Side-chain replacements in a minibinder designed against a Bacillota MobA/MobL domain

Target, a MobA/MobL domain-containing protein from Bacillota (possibly a single domain of it): MAIYHLSLKTISRSKGQSAVASSAYRSGSKLKDRETGETKDFTKKHGVAYSEIQLPPQAPAEYRDREVLWNAVQDKESKSNAQLAREVEVALPAELDRETQKKLVHDYVQQNFVDRGMCADWSIHDKEDGNPHAHIMLTTRAIKKTVRGRRNRRAPTY

Starting minibinder, 85 residues: QSKKEKKKILKILKLMLSVLLLAIKAARGGKDEDDFGSKDITITFYFDDGNILIVIIIKNADDDDDEEVITLRFKEDDLDDDDDD

Folding the sequences together gives this model.
């Protein structure tokens, strides 16, 4: 018998969560939360095997910096009950090599989320316990394309 | 053996990812919007002795009473037409 878990869950202020802290933890990074002034440092976290940001082409290039991206999200989503991100968690079959796992996650994220305008920040966790997982953080809003020719003011939400 | 097992495992992963996408679409209510709605979704796949059991739990993030549980049962042989041209 084999058992696999998948989830899509919100990251929200009403749950006491922070997008900056969540991204730092998932990627094993040190990020400053500009809203609170706190630094979230998970650089000593074990088991982060890979991490990548995927952006739609209309996104500002600086969003490849994880700290810039998630602070921009928190700046825009300022309500006390705001949903800051969605997180997809997917069990990866340990029998697949790492390059195959990366390609499957990358293509899945691109085709189903980034092509629709979401920014994605994903990591593969593997503690060598036979249970590798992908954690995929997604912006809750799409970055909309600028209408050509005229100054359309539906510029990207973030 | 190893090749056959890897092909089966890849098929299982693709099934899991496809079911997640369908659950996301169902949670959005079929609207043509750019966001994913406000629901939390948990999916568990059980693969046992040629049987596939899928348990989908959908919760409204702001209303605990709005939980849905969907259970699907298949046999692995039901996947034999997954060869797309």
């Amino acid at each position: 018998m084999a058992i696999y878990h998948l989830s899509l869950k919100t990251i929200s202020r009403s749950k006491g969560q922070s997008a900056v802290a969540s991204s730092a933890y998932r990627s094993g990074s040190k990020l400053k939360d500009r809203e609170t002034g706190e630094t979230k440092d998970f650089t000593k976290k074990h088991g982060v095997a890979y991490s990548e940001i995927q952006l739609p082409p209309q996104a500002p290039a600086e969003y490849r910096d994880r700290e810039v991206l998630w602070n921009a999200v928190q700046d825009k989503e300022s309500k006390s009950n705001a949903q800051l991100a969605r997180e997809v968690e997917v069990a990866l079959p340990a029998e697949l090599d790492r390059e195959t796992q990366k390609k499957l996650v990358h293509d899945y994220v691109q085709q189903n989320f980034v092509d629709r305008g979401m920014c994605a920040d994903w990591s593969i966790h593997d503690k060598e316990d036979g249970n590798p997982h992908a954690h995929i953080m997604l912006t809750t809003r799409a970055i909309k394309k600028t209408v050509r020719g005229r100054r359309n003011r539906r510029a990207p939400t973030y | 053996q190893s090749k056959k097992e890897k092909k089966k495992i890849l098929k299982i992963l693709k099934l899991m990812l496809s079911v997640l996408l369908l659950a996301i679409k169902a949670a959005r209510g079929g609207k043509d919007e750019d966001d994913f709605g406000s629901k939390d979704i948990t999916i568990t796949f059980y693969f046992d002795d040629g049987n596939i059991l899928i348990v989908i739990i959908i919760k409204n993030a702001d209303d605990d009473d709005d939980e849905e549980v969907i259970t699907l049962r298949f046999k692995e042989d039901d996947l034999d037409d997954d060869d797309d041209d």

In the starting model, the binder's first strand paired with the target strand running from A2 to L8. Its first helix lay across a largely nonpolar surface that included target L6, V90, P93, L104 and Y108, and the loop between helix and strand reached target R86 and M118. All structures and binding effects described here were computed, and experiments might show otherwise. Each variant was compared with the parent, meaning the best design up to that point. Replacements always refer to the binder.

(1) I43T/D49G was expected to be a much weaker binder than the starting design. In the binder's strand, T43 retained the backbone hydrogen bonding of I43 to target L6, and loop position 49 had no lasting contact with the target as either residue. Binder L21 lost its contact with target Y108. These small differences did not explain so large an effect, although a polar threonine may have supported the strand less well than isoleucine. The parent was kept.

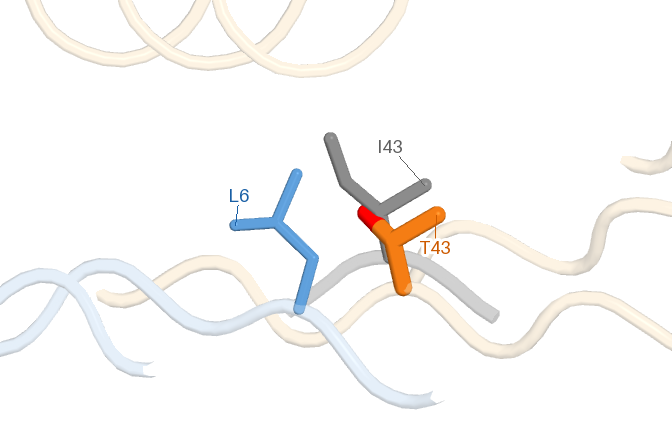
Replacement I43T beside target L6, with the old side chain in gray, the new one in orange and target residues in blue. Only one of the repeated predictions is pictured each time, with dashes for its possible hydrogen bonds; the description keeps to bonds found in a majority of the models.

(2) With F36K/F45N, predicted affinity fell. Binder F36 had rested against target R86, F113 and M118, whereas K36 found no stable partner. In the strand, N45 preserved the backbone pairing with target Y4 and added a side-chain hydrogen bond to that backbone, but lacked the contact of F45 with target L6. The new polar bond may have been poor compensation for lost nonpolar surface, though the two replacements could not be separated. Neither was retained.

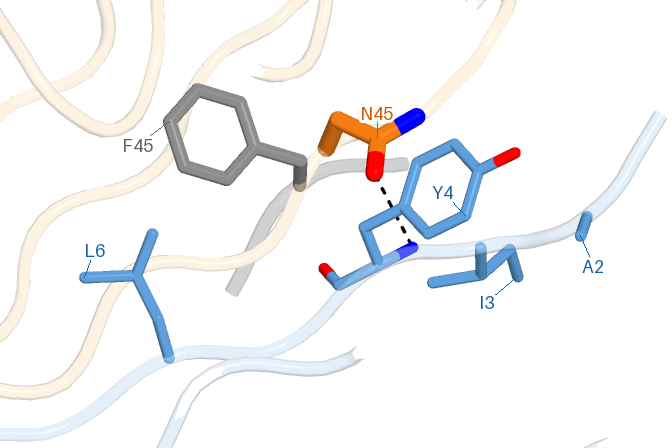
Replacement F45N with target A2, I3, Y4 and L6.

(3) L17M/L21Y weakened the modelled interaction. Both positions lay in the binder's helix. M17 met target V90 and Y108, as leucine had, but Y21 only grazed target Y108 and N112, against which L21 had fitted closely. A rigid aromatic ring may have suited that spot poorly, and the more flexible methionine could also have contributed. The starting design remained the parent.

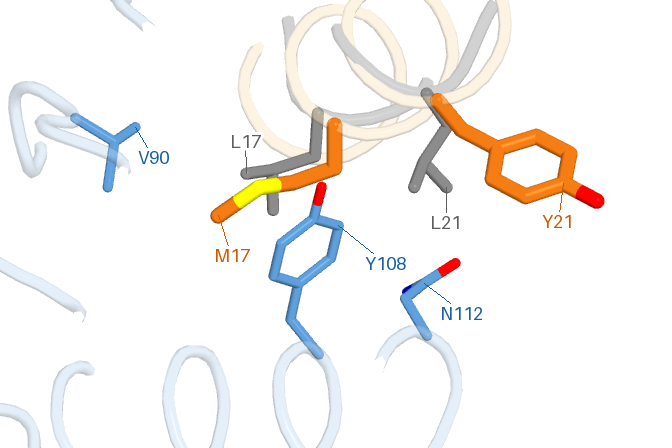
Replacements L17M and L21Y with target V90, Y108 and N112.

(4) Computed binding went down with L20F. In the binder's helix, L20 had contacted target L6, and the larger ring extended to target S7, L8 and V88 as well. Meanwhile, binder F36 lost contact with target M118. Touching more of the target was thus no advantage, perhaps because the ring crowded a space better matched to leucine. The replacement was dropped.

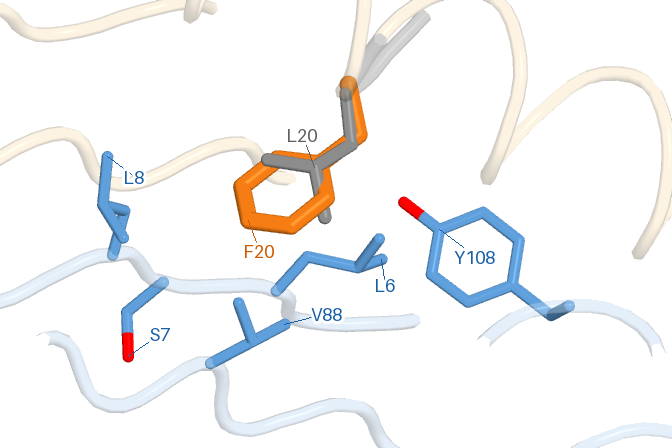
Replacement L20F among target L6, S7, L8, V88 and Y108.

(5) L13F/T42K left predicted affinity about the same. In the binder's helix, F13 kept the leucine's contacts with target P93 and L104 and also reached target L92. In its strand, K42 merely brushed target L6, S7 and K9, as threonine had. The nonpolar patch around target P93 appeared able to accept a phenyl ring, with no net benefit from the pair. The parent was unchanged.

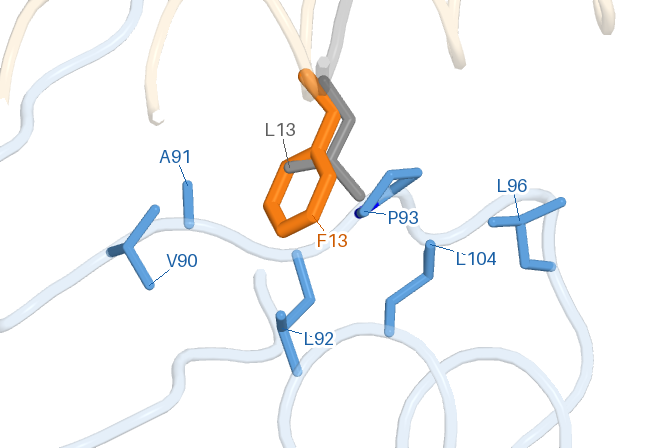
Replacement L13F with target V90, A91, L92, P93, L96 and L104.

(6) K6Y was expected to be a stronger binder. Near the start of the binder's helix, K6 had made only glancing contact with target E95. Y6 instead lay against target L96 and hydrogen-bonded to target D97 and T100. Tyrosine probably suited this mixed surface because its ring could cover the leucine while its hydroxyl reached polar partners. The gain came even though binder L21 lost contact with target Y108. This variant became the parent.

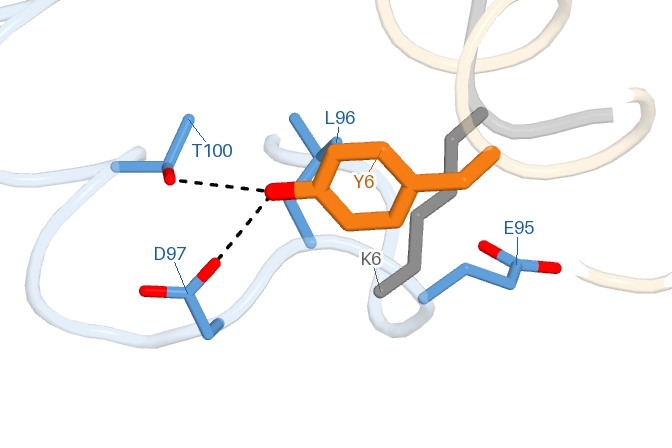
Replacement K6Y with target E95, L96, D97 and T100.

(7) L17F lowered predicted affinity. In the middle of the binder's helix, F17 maintained the leucine's contacts with target V90 and Y108, including a hydrogen bond from its backbone to Y108, and added target V105. Binder L20 also came against target V88. The added contacts did not account for the decline, but as at position 20, the ring may have been too bulky for a well-filled space. The K6Y parent was kept.

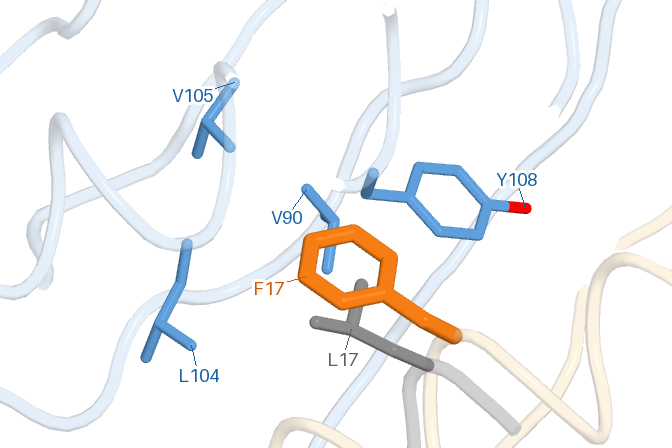
Replacement L17F with target V90, L104, V105 and Y108.

(8) For L21Y/Y46M, the modelled interaction got weaker. Binder Y21 stayed against target N112 and gained both contact and a hydrogen bond with target R116. In the strand, M46 lay against target I3, as Y46 had. The contacts offered no clear cause. Both variants containing L21Y had fared worse, which cast suspicion on tyrosine there, but each carried a second replacement. The pair was discarded.

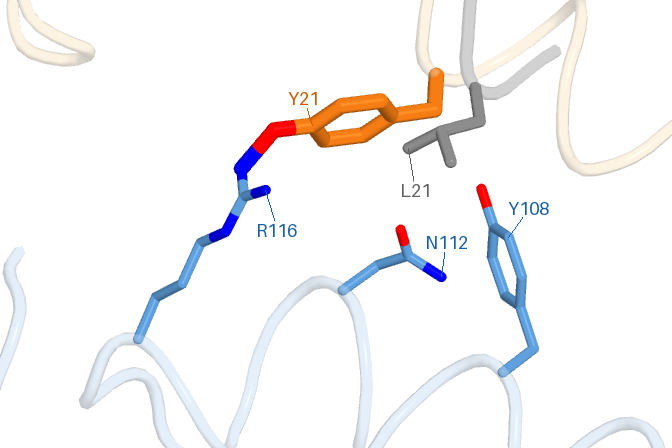
Replacement L21Y with target Y108, N112 and R116.

(9) Y6R/G37V reduced computed binding. Binder R6 still hydrogen-bonded to target T100 but gave up the tyrosine's contact with target L96 and its bond to target D97. In the binder's loop, G37 had lightly touched target Q83 and R86, and V37 made no persistent contact. Loss of the ring was a plausible cause, consistent with variant 6, although valine may also have restricted a loop conformation open to glycine. The parent retained Y6 and G37.

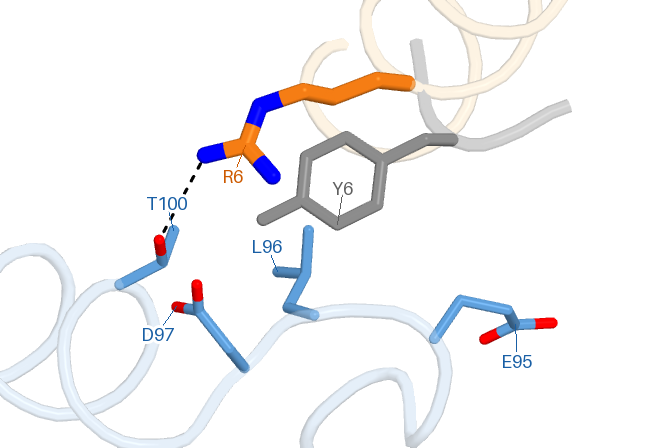
Replacement Y6R with target E95, L96, D97 and T100.

(10) D35S/K39Q made no appreciable difference to predicted affinity. In the binder's loop, S35 came marginally within reach of target M118 and T140, where D35 had no regular partner. At the start of the strand, K39 had skimmed target L8, whereas the backbone of Q39 hydrogen-bonded to target R86. Binder D34 also formed backbone hydrogen bonding with target A142. Such peripheral bonds may have done little more than replace bonds to water. The variant was not adopted.

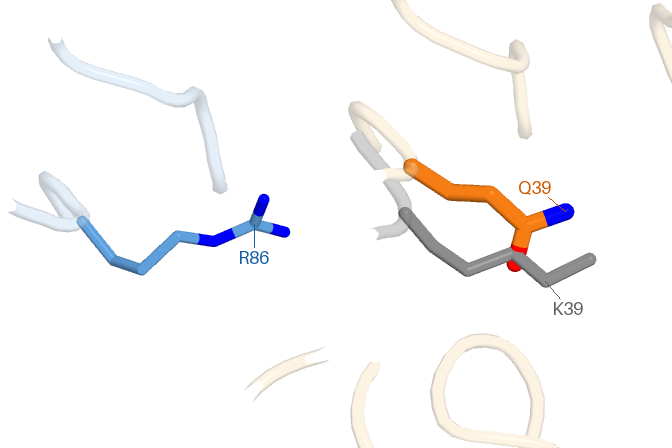
Replacement K39Q beside target R86.

(11) Predicted affinity rose with R28D/T42L. Toward the end of the binder's helix, R28 had sat near the like charge of target R116, whereas D28 formed a salt bridge with target R86. In the strand, L42 remained in only slight contact with target L6, S7 and K9. Binder L21 regained target Y108. Exchanging repulsion for attraction in this arginine-rich region was the likelier explanation, but neither replacement was tested alone. Both passed into the new parent.

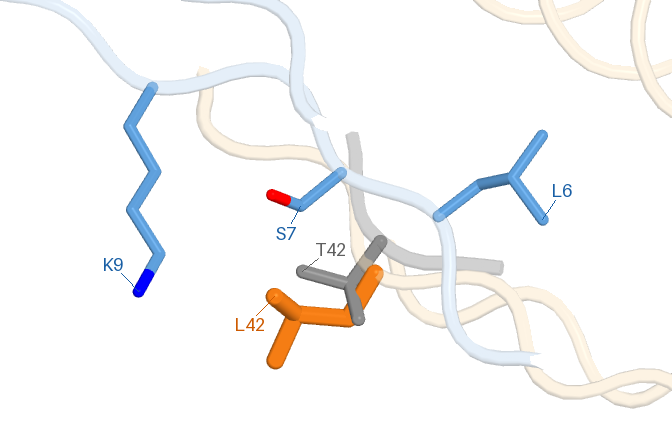
Replacement T42L with target L6, S7 and K9.

(12) With L13Y, computed binding went down sharply. Binder L13 had contacted target L92, P93, L96 and L104, and Y13 kept all of these except L96. In addition, binder Y6 lost its hydrogen bond to target D97, and binder M16 lost contact with target P93. Because phenylalanine had been tolerated in variant 5, albeit in another background, ring size alone seemed an insufficient explanation. The added hydroxyl may have fitted badly among nonpolar residues and disturbed neighbouring contacts. The parent was left as it was.

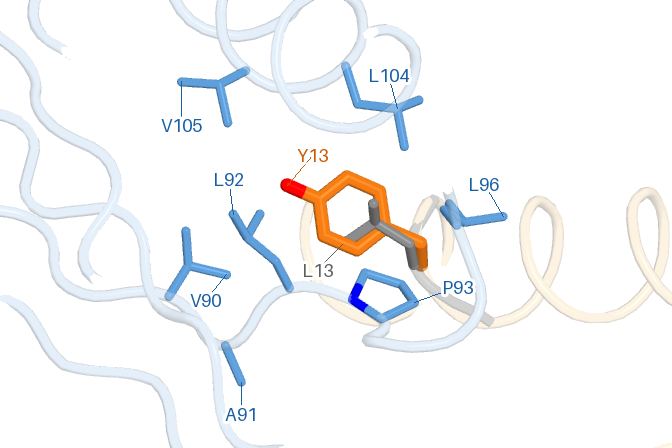
Replacement L13Y among target V90, A91, L92, P93, L96, L104 and V105.

(13) L13A/Y46I strengthened the modelled interaction. Of the leucine's partners, binder A13 kept only target P93. In the strand, I46 preserved the contact with target I3 and added target M1. Alanine may have let the helix settle more comfortably, while isoleucine, a β-branched residue, favors strand conformations and suited these nonpolar neighbours. Their separate contributions were unknown, but a large side chain at position 13 was evidently dispensable. Both replacements were carried forward.

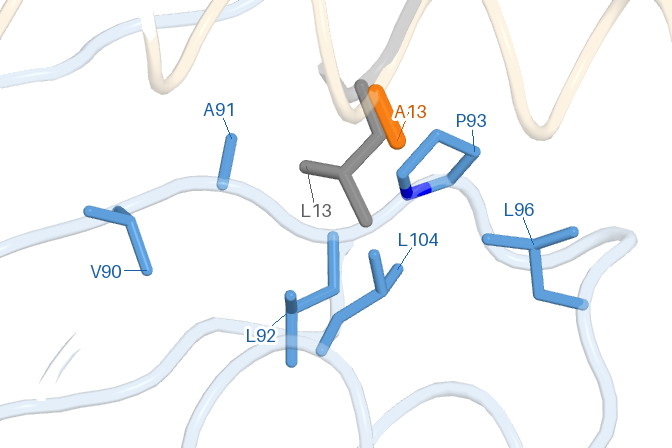
Replacement L13A with target V90, A91, L92, P93, L96 and L104.

(14) Computed binding was essentially unchanged by D40N. In the binder's strand, N40 lay against target K9 and hydrogen-bonded to the backbone of target T10, just as D40 had. The starting model's salt bridge from D40 to target K15 was already absent in the parent, so the negative charge appeared to matter little. D40 was retained.

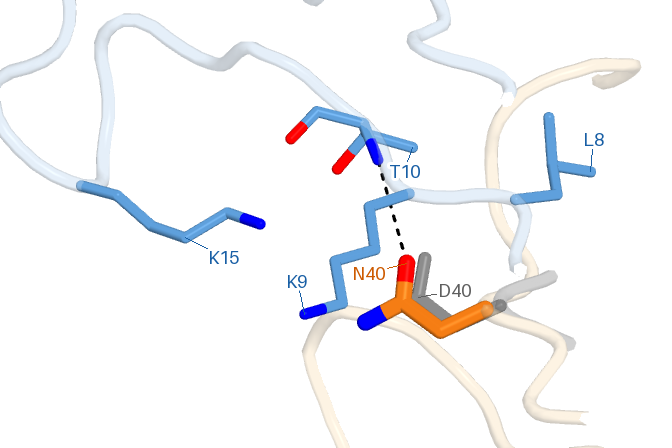
Replacement D40N with target L8, K9, T10 and K15.

(15) I41V was expected to bind about as well as the parent. In the binder's strand, V41 kept both the backbone pairing and the side-chain contact with target L8, although binder F36 lost touch with target M118. Either β-branched nonpolar residue seemed adequate here. The parent kept I41.

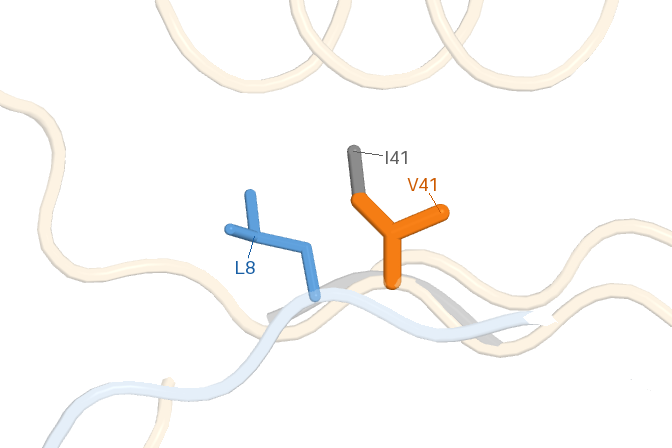
Replacement I41V beside target L8.

(16) F36G had little effect on predicted affinity. In the binder's loop, F36 had rested on target R86, M118 and T140, whereas G36 only brushed target Q83. Binder K25 also came near the like charge of target R116. The ring therefore seemed to contribute little despite its contacts, which pointed toward F45N as the costlier part of variant 2, although the parents differed. The replacement was not taken up.

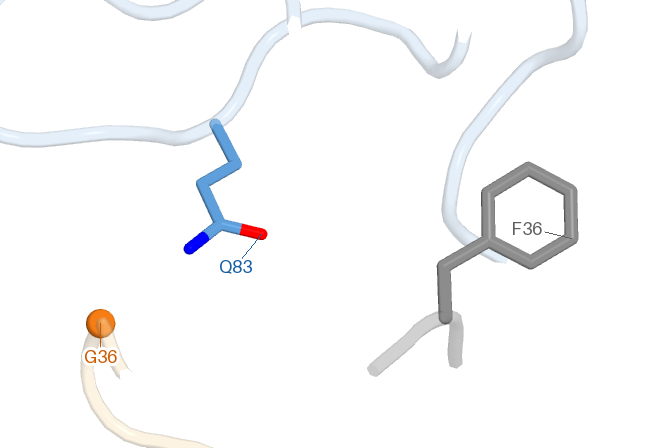
Replacement F36G near target Q83, with the old binder superposed on the new pose.

The best design overall was variant 13, which carried K6Y/L13A/R28D/T42L/Y46I relative to the start. It was expected to be a much stronger binder than the starting design, and its interface was modelled with confidence.

Final sequence: QSKKEYKKILKIAKLMLSVLLLAIKAADGGKDEDDFGSKDILITFIFDDGNILIVIIIKNADDDDDEEVITLRFKEDDLDDDDDD

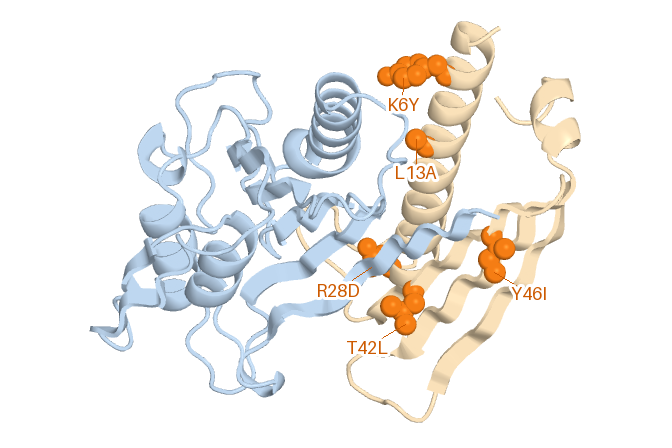
The final complex, with the target in pale blue, the binder in pale orange and side chains that differ from the start as orange spheres.

Taken together, the predictions favored a binder that paired a strand with target A2, Y4, L6 and L8 through positions 47, 45, 43 and 41. The preferred strand was largely nonpolar, with isoleucine or valine at 41, isoleucine at 43 and 46, and phenylalanine at 45 and 47. On the helix, they favored tyrosine at 6 for target L96, D97 and T100, and leucines at 17, 20 and 21 for the surface formed by target L6, V90, Y108 and N112. Alanine at 13, facing target P93, and aspartate at 28, facing target R86, also belonged to the best design, though each arrived with a second replacement. The ring at binder position 36 and the charge at 40 appeared optional. The predictions argued most directly against tyrosine at 13 and phenylalanine at 17 or 20. On the evidence of paired replacements only, they also disfavored tyrosine at 21, polar residues at 43 or 45, and arginine at 6 or 28.